# Mutating a minibinder against a DUF465 domain-containing protein

The target is a DUF465 domain-containing protein from Pseudomonadota.

Target sequence: MNAPTEMSHEDVLRVKLEVLRREHRDLDAAIGALQEAVNPDQLTLRRLKKQKLALKDEISRIEDELTPDIIA

Starting binder: QDEDLLEELYRANFRAAPRSFNLFRIFLHQARRARRARADRETVRGNLAMVAYFGKIFLTRALILLPVAIIIRRHRQRERRQ

Modelled complex:
Amino acid sequence: MNAPTEMSHEDVLRVKLEVLRREHRDLDAAIGALQEAVNPDQLTLRRLKKQKLALKDEISRIEDELTPDIIA
Amino acid sequence: QDEDLLEELYRANFRAAPRSFNLFRIFLHQARRARRARADRETVRGNLAMVAYFGKIFLTRALILLPVAIIIRRHRQRERRQ
């Protein structure tokens, strides 16, 4: 708090989390758009869904590290 | 020292940038397929809007990578001399 030029481990995790959350949101939008497309590539769609799950897992790990109480 | 923050920002964007470019390419391909199939104009326009969006995201991430890469290169040069 009184060291604004030095990042804490928590601050680094929060920066990473914001980038990952944006990626997850973008991937979710892409999957939705492909599901509405004319004759979408089903292999591509499956791969993006798998990537979305992997991103969700990474996001959850970081959120748990920032707030380790899993219920509240 | 802010090099740890800049390195993490670089790493996150370095991993994300090719994914954004891949999404750009996917929707470019989908837009071409929809035009060939004579899909309605809203479907083609929707695909092109996604092309523009992910193109912008890719460029934004690429613009972050350049200055951070310069800083990382300078640190590597110092480490080799030490």
């Amino acid at each position: 708090m009184n060291a604004p030029t030095e990042m804490s481990h928590e601050d680094v995790l929060r920066v990473k989390l914001e980038v990952l959350r944006r990626e997850h949101r973008d991937l979710d939008a892409a999957i939705g758009a492909l599901q509405e497309a004319v004759n979408p590539d089903q292999l591509t769609l499956r791969r993006l869904k798998k990537q979305k799950l992997a991103l969700k897992d990474e996001i959850s790990r970081i959120e748990d590290e920032l707030t380790p109480d899993i219920i509240a | 020292q802010d090099e740890d923050l800049l390195e993490e920002l670089y790493r996150a964007n370095f991993r994300a940038a090719p994914r954004s470019f891949n999404l750009f390419r996917i929707f470019l391909h989908q837009a071409r397929r929809a035009r060939r199939a004579r899909a309605d104009r809203e479907t083609v326009r929707g695909n092109l809007a996604m092309v523009a969006y992910f193109g912008k995201i890719f460029l934004t991430r690429a613009l972050i990578l350049l200055p951070v890469a310069i800083i990382i290169r300078r640190h590597r040069q110092r480490e080799r001399r030490q």

All structures and binding effects described here are computed, not measured.

## p.Leu5Met/p.Phe27Tyr/p.Ile57Leu/p.Arg61Leu

Binding with these four mutations is predicted to worsen relative to the parent, meaning the best binder so far, here the starting design. The mutations span both binder helices, but neither parent nor variant docks convincingly, so contacts cannot explain the loss.

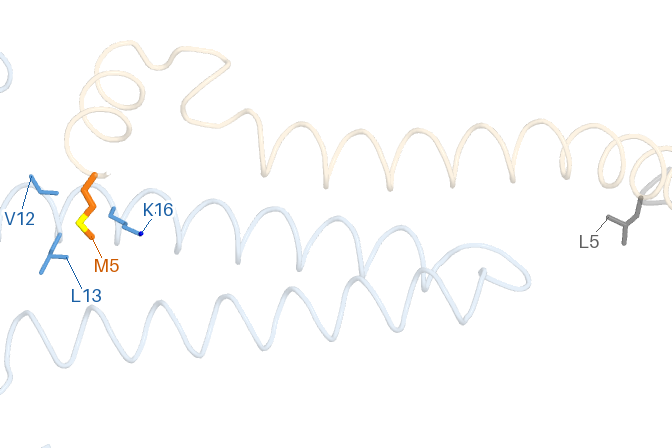
p.Leu5Met near target Val12, Leu13 and Lys16, with the old binder laid onto the new pose, the old side chain gray, the new orange and the target blue. Throughout, dashed lines are the polar contacts of just the one model drawn; the text follows the consensus of the predictions, so the two can differ.

## p.Arg19Glu/p.Leu23Phe/p.Ile26Val/p.Phe54Val

Once this set is introduced, the modelled interaction weakens. It reverses a charge and resizes three hydrophobic side chains, and placement on the target remains uncertain.

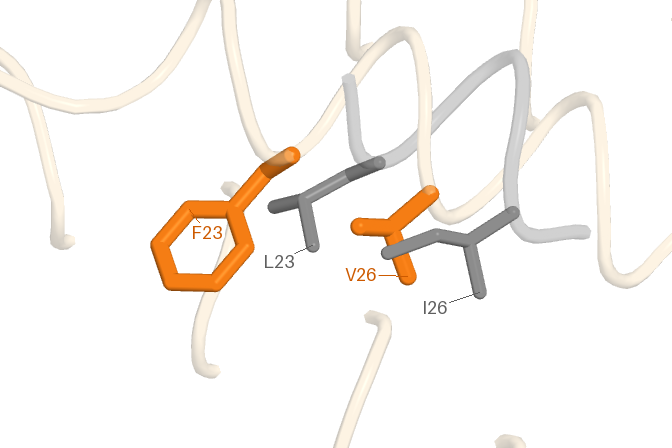
p.Leu23Phe and p.Ile26Val, with the old binder laid onto the new pose and no target residue close enough to draw.

## p.Leu9Asn/p.Phe54Val

The binder with this pair is a weaker predicted hit than the parent. Each helix gives up hydrophobic surface, a possible cost, though there is no reliable pose to check.

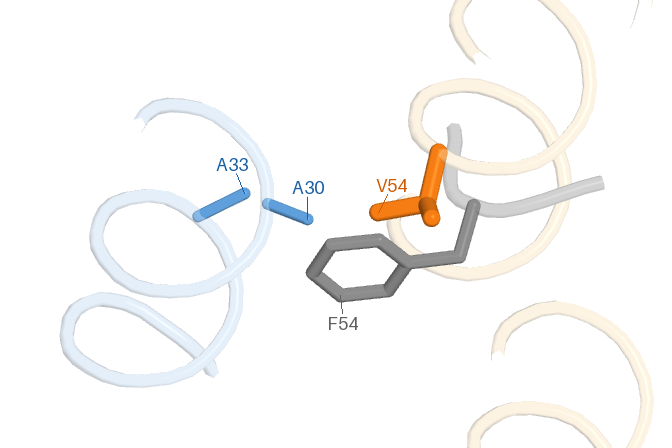
p.Phe54Val near target Ala30 and Ala33, with the old binder laid onto the new pose.

## p.Glu8Arg/p.Leu23Ile

Computed binding with these mutations worsens. The first helix takes a charge reversal and a β-branched residue, and the binder still finds no settled position.

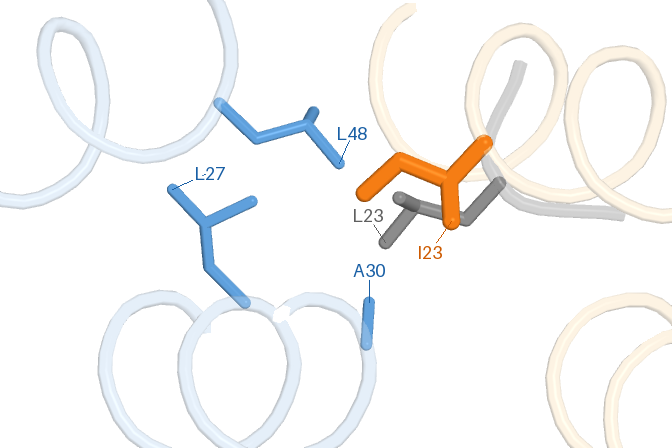
p.Leu23Ile near target Leu27, Ala30 and Leu48.

## p.Ala16Gly/p.Leu23Phe

With this pair in place, the predicted interaction weakens. Glycine tends to loosen a helix, which may matter in the binder's first, but the docking is too uncertain to say.

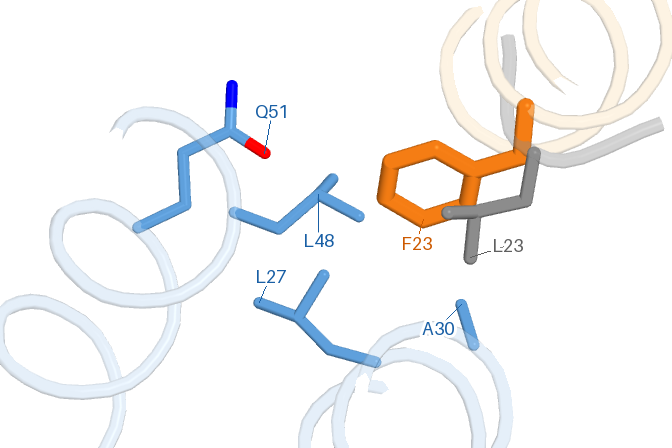
p.Leu23Phe near target Leu27, Ala30, Leu48 and Gln51.

## p.Leu5Ile/p.Gln30His/p.Met50Leu/p.Phe54Leu

This variant is expected to be a weaker hit than the parent. Its changes, two per helix, are fairly conservative and yield no dependable interface.

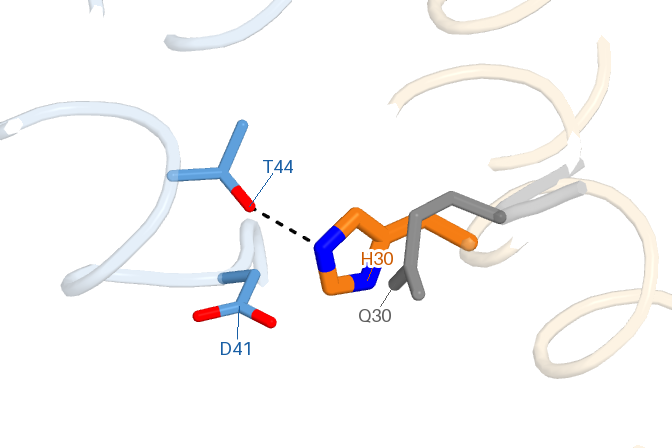
p.Gln30His near target Asp41 and Thr44, with the old binder laid onto the new pose.

## p.Asp2Gln/p.Arg61Tyr

Binding with this pair is predicted to worsen. Each helix loses a charge, and again no trustworthy pose shows the consequences.

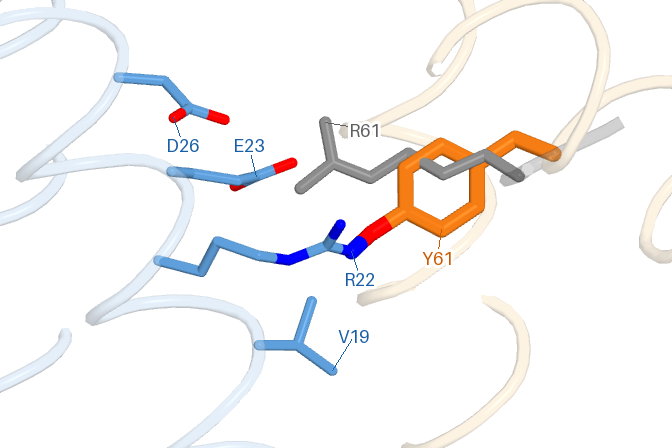
p.Arg61Tyr near target Val19, Arg22, Glu23 and Asp26.

## p.Ala12Val/p.Arg19Leu/p.Tyr53Lys/p.Ile70Arg

Once these mutations are introduced, the modelled interaction stays about the same. The first helix grows more hydrophobic and the second more positive, without a defined complex emerging. The starting design remains the parent.

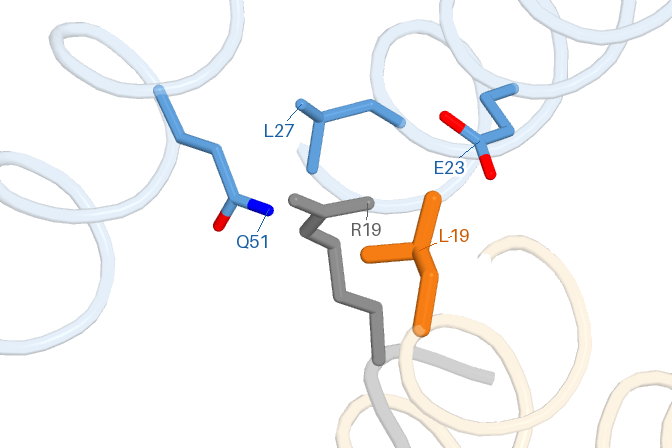
p.Arg19Leu near target Glu23, Leu27 and Gln51.

## p.Ala16Asp/p.Arg19Phe

The binder with this pair is a weaker predicted hit. An acid arrives and a base leaves about one turn apart in the first helix, but their partners cannot be assigned.

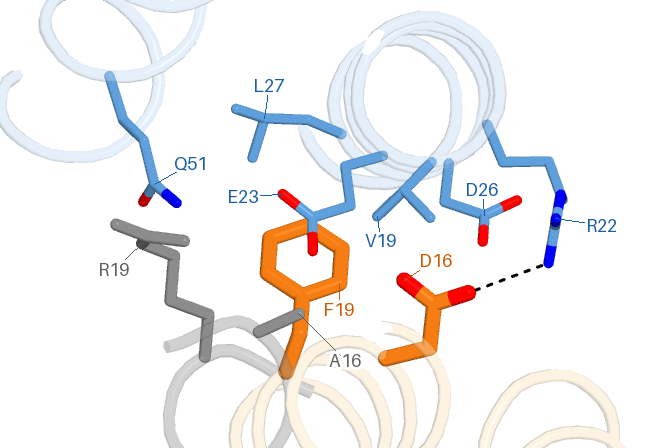
p.Arg19Phe and p.Ala16Asp near target Val19, Arg22, Glu23, Asp26, Leu27 and Gln51.

## p.Ala16Ser/p.Leu23Met/p.Phe27Leu/p.Arg33Asp

Predicted binding with this set worsens. All four mutations fall in the first helix, and the unresolved docking leaves the cause open.

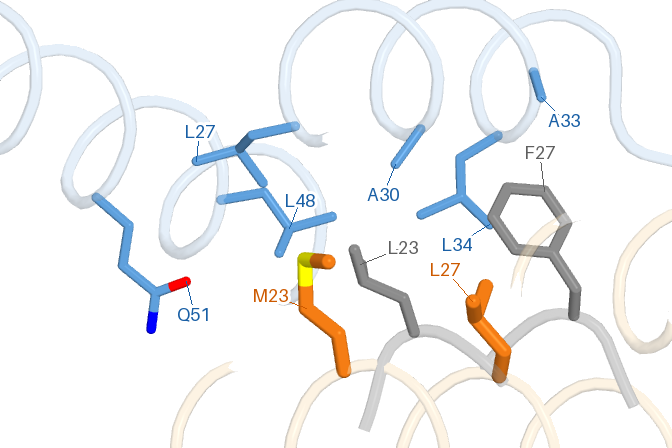
p.Leu23Met and p.Phe27Leu near target Leu27, Ala30, Ala33, Leu34, Leu48 and Gln51.

## p.Arg33Lys/p.Tyr53Lys

Once these two lysines are introduced, the predicted interaction strengthens greatly, and the binder gains a well-defined pose. Binder Lys33, in the first helix, hydrogen-bonds to the backbone of target loop residue Asn39. Binder Lys53, in the second, forms a salt bridge with target Asp26, which tyrosine could not do.

These two anchors plausibly fix the binder's position. However, p.Tyr53Lys also appeared in the earlier neutral variant, so its effect may depend on its companions. This variant becomes the parent.

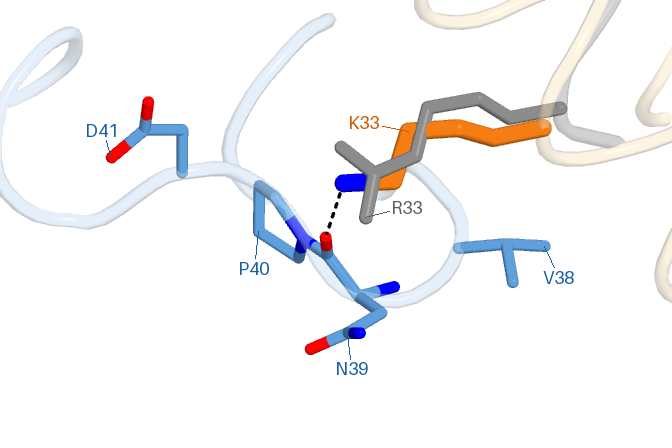
p.Arg33Lys near target Val38, Asn39, Pro40 and Asp41.

## p.Gln1Gly/p.Leu9Pro/p.Leu23Phe/p.Ala34Gly

This binder is a far weaker predicted hit than the parent, and the defined pose disappears. In the parent, binder Leu9 packs against target Val15, and binder Leu23 nestles among target Leu27, Ala30 and Leu48. Binder Gln1 and Ala34 only graze target Glu6 and Val38, respectively.

Proline and glycine could destabilize the first helix, and phenylalanine may fit poorly where leucine sat. Any of these might contribute.

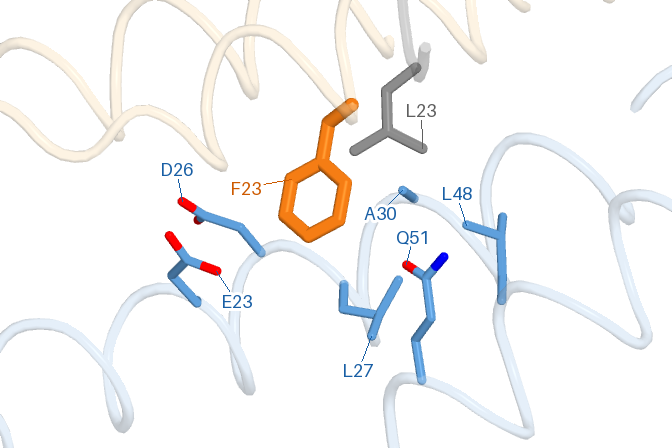
p.Leu23Phe near target Glu23, Asp26, Leu27, Ala30, Leu48 and Gln51.

## p.Gln1Ser/p.Gln30Glu/p.Gly46Phe/p.Ile57Ala

Binding with this set is predicted to improve. Binder Phe46, in the second helix, covers target Ala33, where glycine made no lasting contact. At the binder's N-terminus, Ser1 replaces a glancing touch on target Glu6 with a backbone hydrogen bond to target Ser8. Binder Glu30 keeps the glutamine's packing on target Leu34 but loses Ala37, while binder Ala57, like the isoleucine, only brushes target Asp26.

Elsewhere, binder Arg15 and Arg61 gain salt bridges to target Glu58 and Asp26, respectively, and binder Leu23 also reaches Asp26. Binder Asn13 leaves target Val19, and binder Arg19 loses its hydrogen bond to target Gln51. Burying a small alanine under an aromatic ring is an attractive explanation, but it is not isolated. All four mutations carry forward.

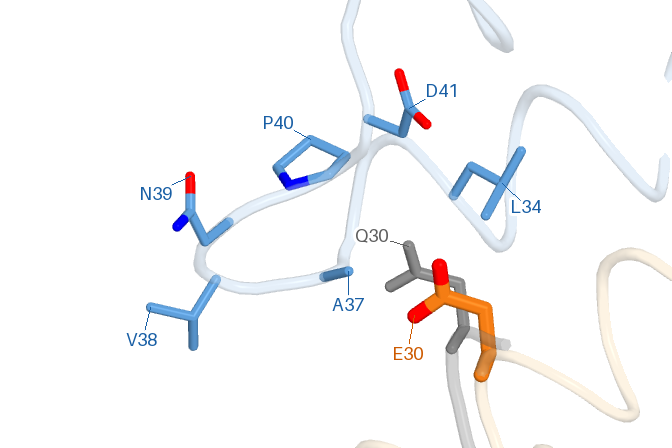
p.Gln30Glu near target Leu34, Ala37, Val38, Asn39, Pro40 and Asp41.

## p.Asp2Gln/p.Arg61Tyr

Once this pair is introduced into the current parent, the modelled interaction strengthens. Binder position 2 has no steady contact before or after. Binder position 61 trades its salt bridge with target Asp26 for tyrosine packing against target Arg22, whose long side chain suits an aromatic neighbor.

The same pair was unfavorable in the starting design, so its benefit probably requires a binder that is already seated. Both mutations are kept.

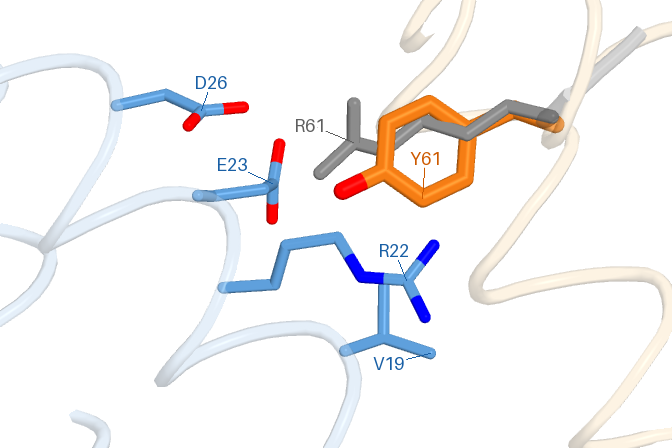
p.Arg61Tyr near target Val19, Arg22, Glu23 and Asp26.

## p.Ala12Val/p.Arg19Leu

The binder with this pair is a far weaker predicted hit. Binder Leu19 still lies against target Glu23 but cannot make the arginine's salt bridge. Binder Val12 retains the alanine's contact with target Val19 and adds Lys16, which also gains a salt bridge from binder Glu8. Meanwhile, binder Leu23 loses target Leu27, and binder Tyr61 loses target Arg22.

Leaving an acid beside a hydrophobic residue is a likely cost, though the valine may also shift the packing. Both mutations were in the earlier neutral variant, whose parent had no defined interface to lose.

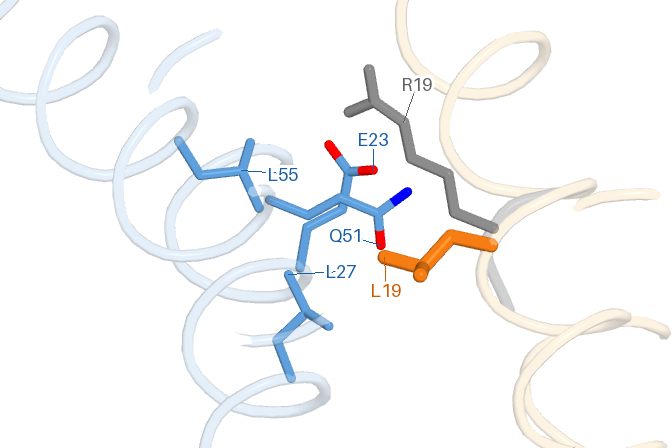
p.Arg19Leu near target Glu23, Leu27, Gln51 and Leu55.

## p.Phe27Tyr/p.Glu30Lys

Predicted binding with these mutations worsens sharply, and the pose becomes unreliable. In the parent, binder Phe27 rests on target Ala30, Ala33 and Leu34, and binder Glu30 also leans on Leu34. A hydroxyl may be unwelcome on that nonpolar patch, but the neighboring charge reversal could equally be responsible.

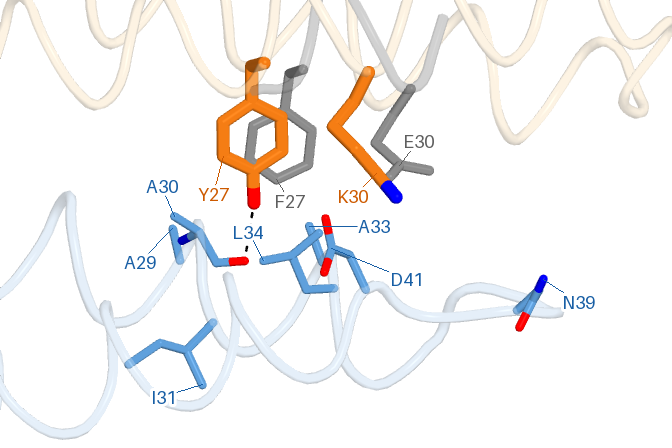
p.Phe27Tyr and p.Glu30Lys near target Ala29, Ala30, Ile31, Ala33, Leu34, Asn39 and Asp41.

## p.Asn13His/p.Asn47Tyr/p.Thr60Glu/p.His75Glu

Once this set is introduced, the predicted interaction strengthens. Binder Glu60 forms a salt bridge with target Arg22, which threonine hardly reached. Binder His13 packs on target Val19, where the parent's asparagine had no steady contact. Binder Tyr47 gains only a slight touch on target Ala37, and binder position 75 stays out of contact.

The first helix adjusts too. Binder Gln2 hydrogen-bonds to the backbone of target Met7, binder Leu9 packs on that methionine, and binder Glu8 exchanges packing on target Lys16 for a salt bridge. Binder Leu5 and Ala12 release target Val15 and Val19, respectively. The new charge pairs and histidine packing plausibly outweigh those losses, and the set is retained.

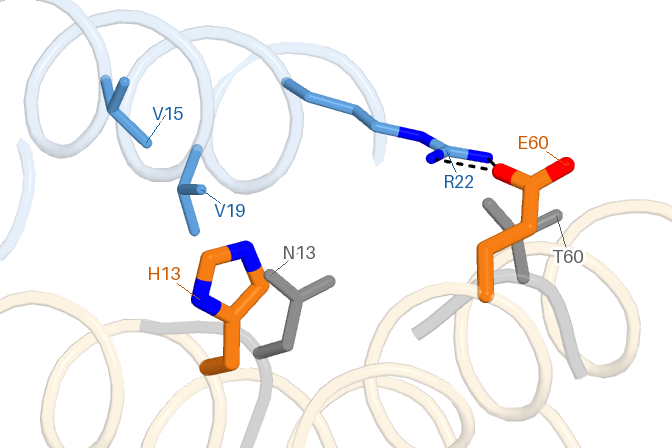
p.Asn13His and p.Thr60Glu near target Val15, Val19 and Arg22.

## The resulting binder

The last variant is the best overall, with a confidently modelled interface and far better predicted binding than the start.

Final binder: SQEDLLEELYRAHFRAAPRSFNLFRIFLHEARKARRARADRETVRFYLAMVAKFGKAFLEYALILLPVAIIIRRERQRERRQ

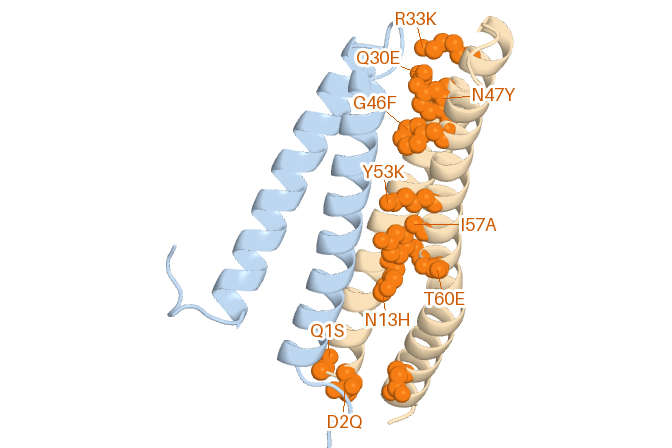
The whole final complex, with the target pale blue, the binder pale orange and side chains that differ from the start as orange spheres.

## What this target wants

The predictions favor a hydrophobic center on target Leu27, Ala29, Ala30, Ala33, Leu34 and Leu48, covered by binder Leu23, Ile26, Phe27, Phe46, Met50 and Phe54. Large nonpolar side chains suit the target's alanines. Further along, binder Leu5 and Leu9 cover target Met7, His9, Val12 and Val15, while the rings of binder His13 and Tyr61 meet target Val19.

Charged target residues favor opposite charges: binder Glu8 for Lys16, binder Arg19 for Glu23, and binder Glu60 for Arg22, with binder Tyr61 packed alongside. Binder Lys33 and Lys53 arrived with the first defined pose, although their initial bonds are not among the final interface's main contacts.

The predictions argue against glycine or proline in the first helix, removing the positive charge at binder position 19, and replacing binder Leu23, Phe27 or Phe54. Every mutation was tested in combination, so these preferences are inferences, and they can change with the parent.